# Minibinder mutations against a Streptomyces DUF4429 protein

The target is a DUF4429 domain-containing protein from Streptomyces.

Target sequence: MDIQVKGVLGTISYDGEWVTITKAPVGPKPAPVRIRAADITGTRFKAGSLLMHGYVQFVLPGSLAAGEKSGLTHGGRPPYEDPHSLSIPRKSNDAAEKLIAAVEQARS

Starting binder: SEEALRIKKAMIADLRRIVRAYKRTRSYDRMVRALRRLRRKYDDVSDNDFKNDLEAIVTSPRRDRLLIDVYNFVLSMFGEDAEEVLEDLREAIQ

The predicted pose of the binder on its target:
């Protein structure tokens, strides 16, 4: 069962085992990033609002969440170069929550 | 709410003004000062992500990435709602 989240110039999909992040920026397109749900150590979610977009970010072993330096704080939007995150509009909030829930269930 | 949409439009208008001023002056220092004023102007109504992202941009030693960093900030925060700003930034980056 596949869940897809449309974001800003990209998508996140989950097929039950793999999260795939595909970005289509202006200019050179990066290769899709694939993350096995079992390797994800955390997820971060900020709901998009009428004021600003939100985001979804996956945390992997040996890495830090965006805006977290040495683990002293949790915060900050992932930078645009973070291959493990995607900004999302408000209309994608429900799909993002469903995808995160499925990934979290697969991790446990 | 209607207030959030009004604030968003104001933020986007300010960003466009900053970018158009850069296109005329080609001064990174002036753009950075304008971005600091923008951060202060919306301190009461913006969230921590907005403030932290702008702070990272204005304190970065990589001035050669200033326009790219601002482009990605605008795109991430507002997307197509700020297309006029994004277009001005694309032109300035060329």
């Amino acid at each position: 069962m596949d869940i897809q989240v449309k974001g800003v110039l990209g998508t996140i999909s989950y097929d039950g085992e793999w999260v795939t992040i595909t970005k289509a920026p202006v200019g050179p397109k990066p290769a899709p990033v694939r993350i096995r749900a079992a390797d994800i150590t955390g997820t971060r979610f900020k709901a998009g609002s009428l004021l600003m977009h939100g985001y979804v970010q996956f945390v992997l072993p040996g890495s830090l969440a965006a805006g977290e330096k040495s683990g002293l704080t949790h915060g900050g939007r992932p930078p645009y170069e973070d291959p493990h995150s995607l900004s999302i509009p408000r209309k994608s909030n429900d799909a993002a929550e469903k995808l995160i829930a499925a990934v979290e269930q697969a991790r446990s | 709410s209607e207030e959030a949409l009004r604030i968003k439009k104001a933020m986007i208008a300010d960003l466009r003004r900053i970018v158009r001023a850069y296109k005329r002056t080609r001064s990174y220092d002036r753009m950075v000062r304008a971005l600091r004023r923008l951060r202060r102007k919306y301190d009461d109504v913006s969230d921590n992500d907005f403030k932290n992202d702008l702070e990272a941009i204005v304190t970065s030693p990589r001035r050669d990435r200033l326009l790219i960093d601002v482009y990605n900030f605008v795109l991430s925060m507002f997307g197509e709602d700020a297309e006029e700003v994004l277009e001005d930034l694309r032109e300035a980056i060329q």

All structures and binding effects described here come from computation, not measurement.

## Phe50Ile + Asn72Ile

The predicted affinity of the Phe50Ile + Asn72Ile variant comes out behind that of the starting binder, which remains the current lead. Helix 3 loses an aromatic ring and helix 4 a polar amide. Neither design docks convincingly, so contacts cannot explain the loss.

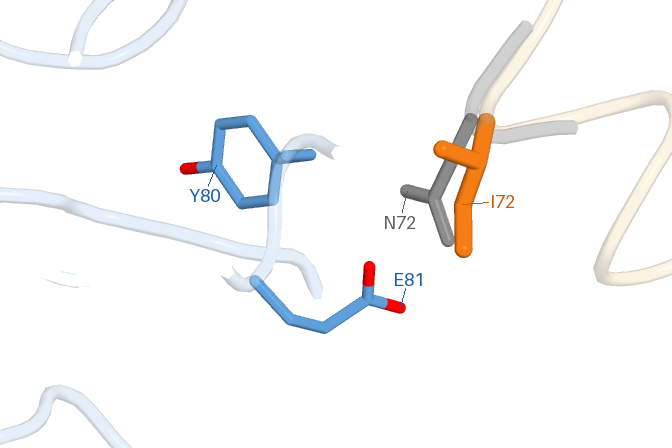
Asn72Ile near target Tyr80 and Glu81, with the old side chain gray, the new one orange and target residues blue. The close-ups each come from a single predicted structure, whose polar contacts are dashed; the text counts only contacts that most of the models share.

## Asp49Glu + Ser76Asn

Once Asp49Glu + Ser76Asn is made, the binder is expected to grip about as tightly as the current lead, which stays. Both side chains grow, in helices 3 and 4 respectively, and the binder's placement remains uncertain.

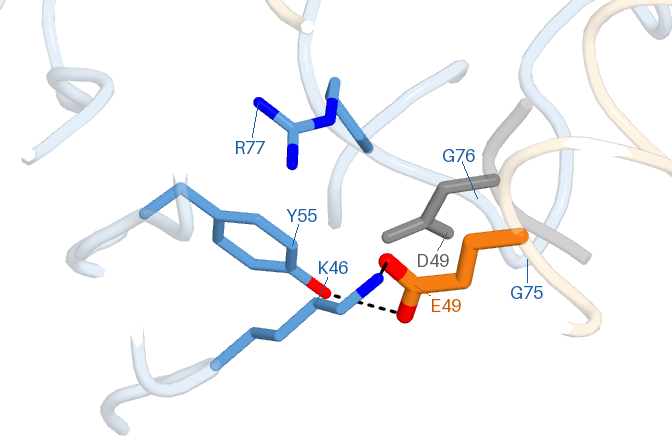
Asp49Glu near target Lys46, Tyr55 and Arg77.

## Phe50Met + Asn72Leu

Applied to the current lead, Phe50Met + Asn72Leu is computed to be roughly neutral and is not kept. Binder position 50 stays hydrophobic and position 72 becomes so, but no clear binding mode emerges.

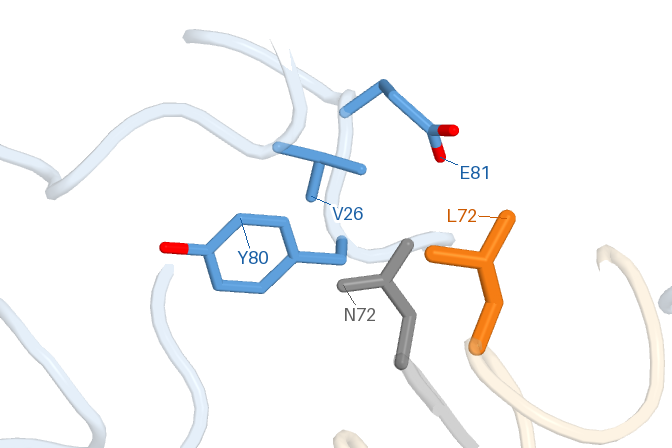
Asn72Leu near target Val26, Tyr80 and Glu81.

## Asp47Ser + Met77Gln

Adding Asp47Ser + Met77Gln should weaken predicted binding, so the pair is dropped. A binder loop loses a negative charge and helix 4 trades a hydrophobic side chain for an amide, with no dependable contacts to interpret.

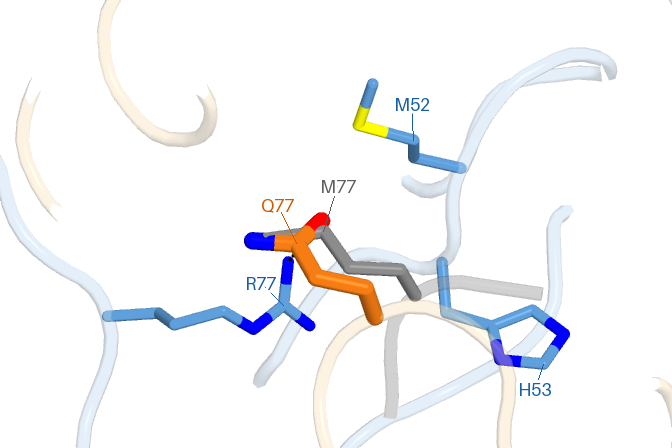
Met77Gln near target Met52, His53 and Arg77.

## Asp49Glu + Asn72Lys

With Asp49Glu + Asn72Lys, modelled engagement of the target wanes, and the current lead stays. The helix 3 acid lengthens and helix 4 gains a positive charge, but the docking is too uncertain to supply a reason.

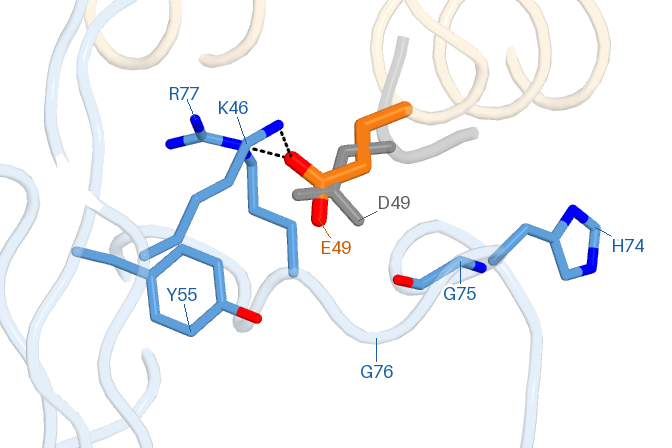
Asp49Glu near target Lys46, His74 and Arg77.

## Ile7Thr + Met77Ala

The predicted affinity of the Ile7Thr + Met77Ala variant comes out about even with the current lead. Contacts can now be made out: Thr7 in helix 1 rests on target Leu51, and Ala77 in helix 4 forms a backbone-to-backbone hydrogen bond with target His53. That bond evidently needs no large side chain. The pair is not carried forward.

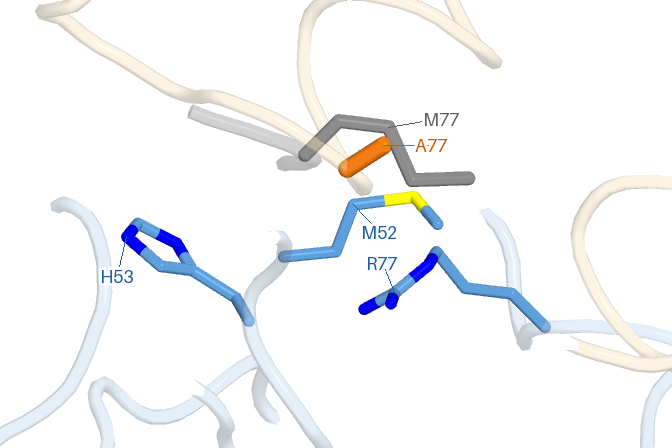
Met77Ala near target Met52, His53 and Arg77.

## Ser1Phe + Met11Asn

Once Ser1Phe + Met11Asn is made, the binder is expected to grip more loosely than the current lead. Its N-terminus gains a ring and helix 1 loses a hydrophobic side chain. Neither design has a reliable placement, and the pair is dropped.

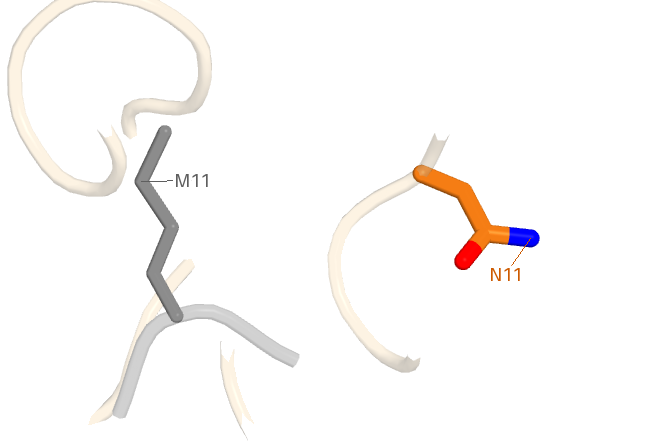
Met11Asn, with the old binder laid onto the new pose and no target residue close enough to draw.

## Arg65Lys + Asn72Leu + Leu75Glu

Applied to the current lead, Arg65Lys + Asn72Leu + Leu75Glu is predicted to disfavor binding and is not kept. Helix 4 swaps one base for another, an amide for a hydrocarbon, and a hydrocarbon for an acid. Its contacts remain unresolved.

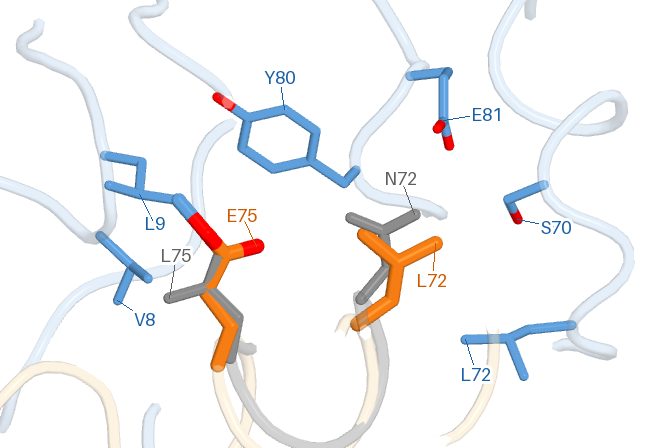
Leu75Glu and Asn72Leu near target Val8, Leu9, Tyr80 and Glu81.

## Asp47Ser + Asn72Lys

Adding Asp47Ser + Asn72Lys should make computed binding weaker, leaving the starting binder as the current lead. Both mutations make the binder more positive, but without a trustworthy complex, charge is only a possible cause.

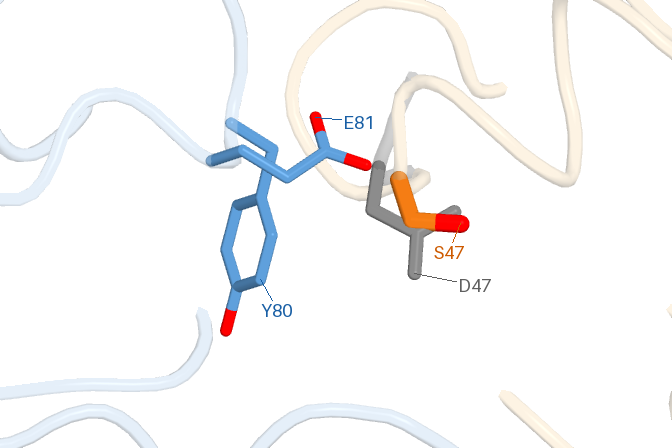
Asp47Ser with target Tyr80 and Glu81, the old binder laid onto the new pose.

## Val58Leu + Met77Tyr

With Val58Leu + Met77Tyr, modelled engagement intensifies greatly, and this variant becomes the current lead. The previously uncertain interface takes shape. Binder Tyr77 lies against target Met52 and Arg77, while its backbone hydrogen-bonds to that of target His53. Leu58, in helix 3, makes no consistent target contact.

Alanine at binder position 77 makes the same backbone bond, so the ring may add useful packing against two long, flexible side chains. Leu58 could instead help by adjusting the fold, and neither mutation is tested alone.

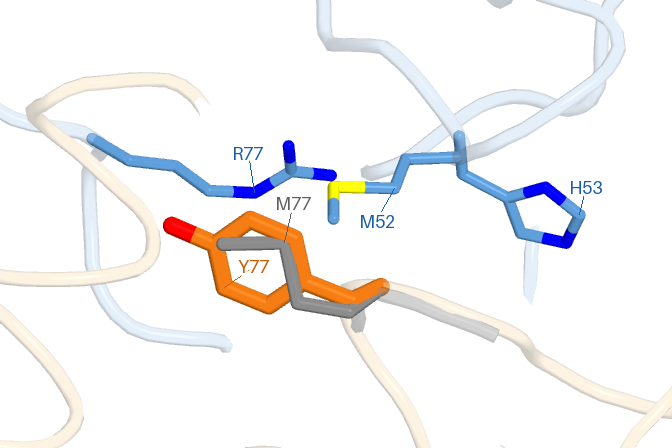
Met77Tyr near target Met52, His53 and Arg77.

## Asp47Ser + Asp49Glu

The predicted affinity of the Asp47Ser + Asp49Glu variant falls far behind the current lead, which stays. Both binder aspartates form salt bridges with target Lys46, whereas Ser47 only grazes it. Glu49 keeps its bridge and its packing against target Arg77, and adds a hydrogen bond to that arginine's backbone. Losing one of the two acids around the lysine plausibly outweighs the new bond, though the longer glutamate may carry its own cost.

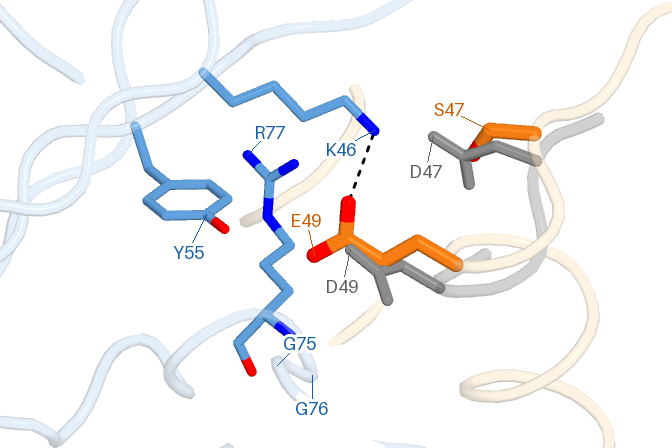
Asp49Glu and Asp47Ser near target Lys46, Tyr55 and Arg77.

## Asp49Gln + Tyr77Phe

Once Asp49Gln + Tyr77Phe is made, the binder is expected to grip far more loosely, and the pair is dropped. Neutral glutamine cannot reproduce the aspartate's salt bridge with target Lys46, and the ring that meets target Met52 and Arg77 loses its hydroxyl. The variant has no well-defined placement, and either change could contribute.

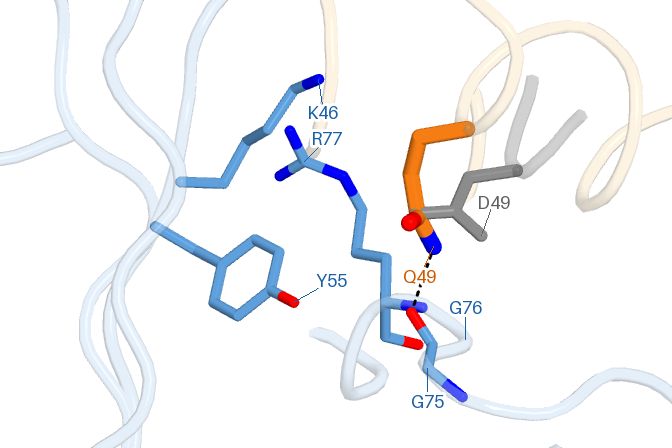
Asp49Gln near target Lys46, Tyr55 and Arg77.

## Leu5Glu + Ile7Leu + Leu75Phe

Applied to the current lead, Leu5Glu + Ile7Leu + Leu75Phe strongly disfavors predicted binding and is not kept. Beforehand, binder Leu5 and Ile7 touch target Leu50 and Leu51 respectively, while binder Leu75 nestles among target Val8, Leu9 and Tyr80. Afterward, the docking is uncertain. A charge beside a leucine, altered branching or an oversized ring could each spoil these hydrophobic fits.

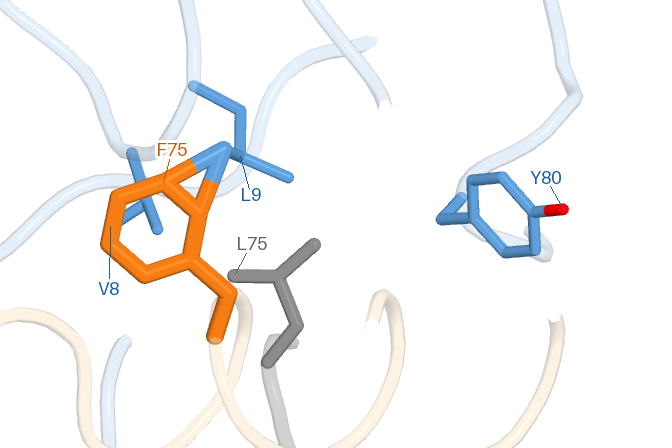
Leu75Phe near target Val8, Leu9 and Tyr80.

## Tyr71Arg + Asn72Arg

Adding Tyr71Arg + Asn72Arg should make modelled binding much weaker, so the current lead stays. In helix 4, Tyr71 leans on target Val26 and Asn72 hydrogen-bonds to target Glu81. With two arginines, no clear binding mode survives. Although arginine could pair with the glutamate, long charged side chains may fit poorly here, particularly against valine.

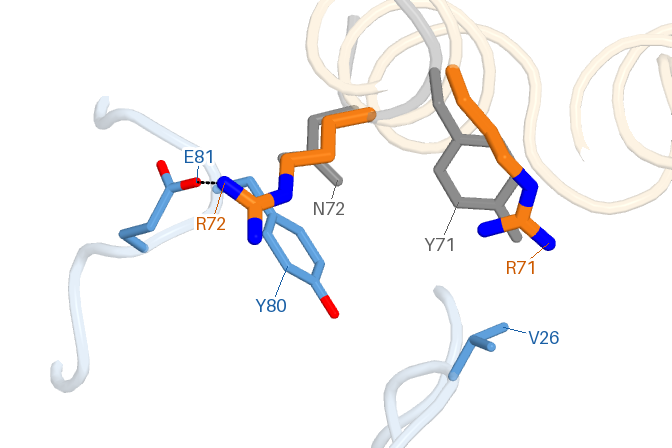
Asn72Arg and Tyr71Arg near target Val26, Tyr80 and Glu81.

## Met11Gln + Phe50Tyr

With Met11Gln + Phe50Tyr, computed engagement wanes, and the pair is dropped. Binder Met11 and Phe50 both press against target Met52. Tyr50 still does, but Gln11 only brushes target Leu51 and Met52.

Elsewhere, binder Ala4 gains contact with target Leu50 and Leu51, binder Lys8 loses its hydrogen bond to the target Leu50 backbone, and binder Phe78 leaves target Met52. Added polarity seems to loosen the hydrophobic cluster around that methionine.

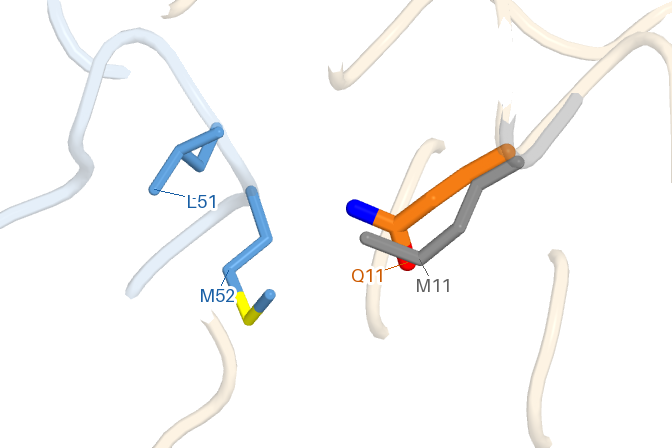
Met11Gln near target Leu51 and Met52.

## Ser1Glu + Tyr77Phe

The predicted affinity of the Ser1Glu + Tyr77Phe variant comes out behind the current lead, which stays. Binder residue 1 only skims target Leu50 in either form. Binder Phe77 retains the packing against target Met52 and Arg77 and the backbone bond to target His53. Contacts therefore do not explain the loss, which could reflect the missing hydroxyl or the added charge.

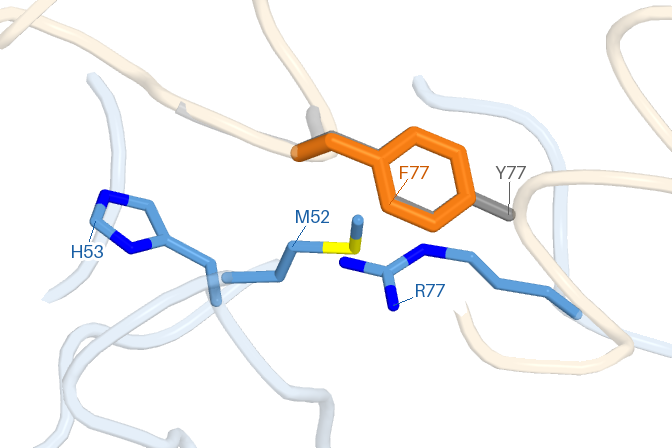
Tyr77Phe near target Met52, His53 and Arg77.

## Tyr28Arg + Asp44Ala + Ala92Leu

Once Tyr28Arg + Asp44Ala + Ala92Leu is made, the binder is expected to grip more tightly than the current lead, and all three mutations are kept. Positions 28 and 44 in helix 2 and position 92 in helix 5 make no lasting target contact before or after. The benefit may be indirect, through helix stability or overall charge.

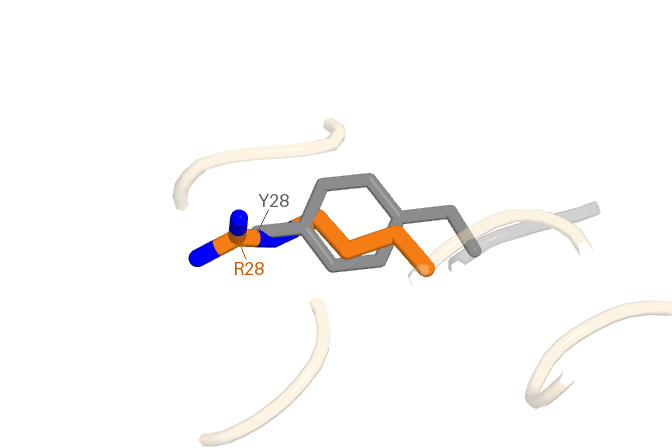
Tyr28Arg, with no target residue close enough to draw.

## Tyr28Arg + Asp44Ala + Val58Leu + Met77Tyr + Ala92Leu

The best design overall carries these five mutations. It has a confidently modelled interface and is predicted to bind far better than the starting binder.

Final binder: SEEALRIKKAMIADLRRIVRAYKRTRSRDRMVRALRRLRRKYDAVSDNDFKNDLEAILTSPRRDRLLIDVYNFVLSYFGEDAEEVLEDLRELIQ

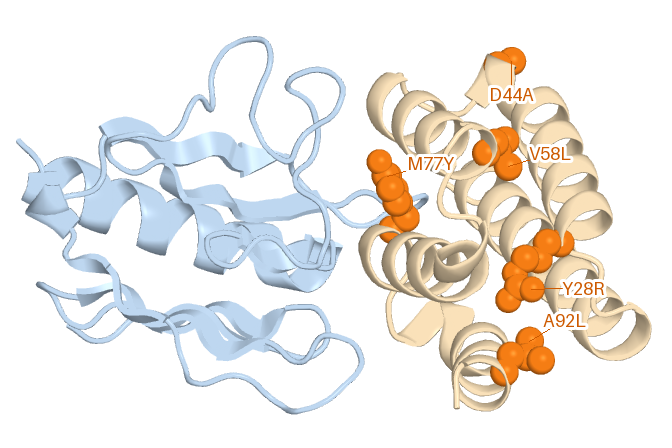
The final complex, with the target pale blue, the binder pale orange and side chains that differ from the start as orange spheres.

The predictions favor hydrophobic cover for target Leu50, Leu51 and Met52, supplied by binder Leu5, Ile7, Met11, Phe50 and Phe78, with binder Lys8 bonding to that loop's backbone. They also favor acids at binder positions 47 and 49, both aspartate here, to pair with target Lys46.

On binder helix 4, the favored arrangement has Tyr77 against target Met52 and Arg77, with its backbone bonded to target His53. Binder Leu75 meets target Val8, Leu9 and Tyr80, and binder Tyr71 covers target Val26. Polar contacts complete this face: binder Ser76 hydrogen-bonds to target Arg77 and Ser87, while binder Arg65 and Asn72 engage target Glu81.

The predictions argue against neutralizing either acid, adding polarity around target Met52, or placing charges at hydrophobic binder positions 5, 71 and 75. Because every trial combines mutations, these preferences for individual positions remain inferences.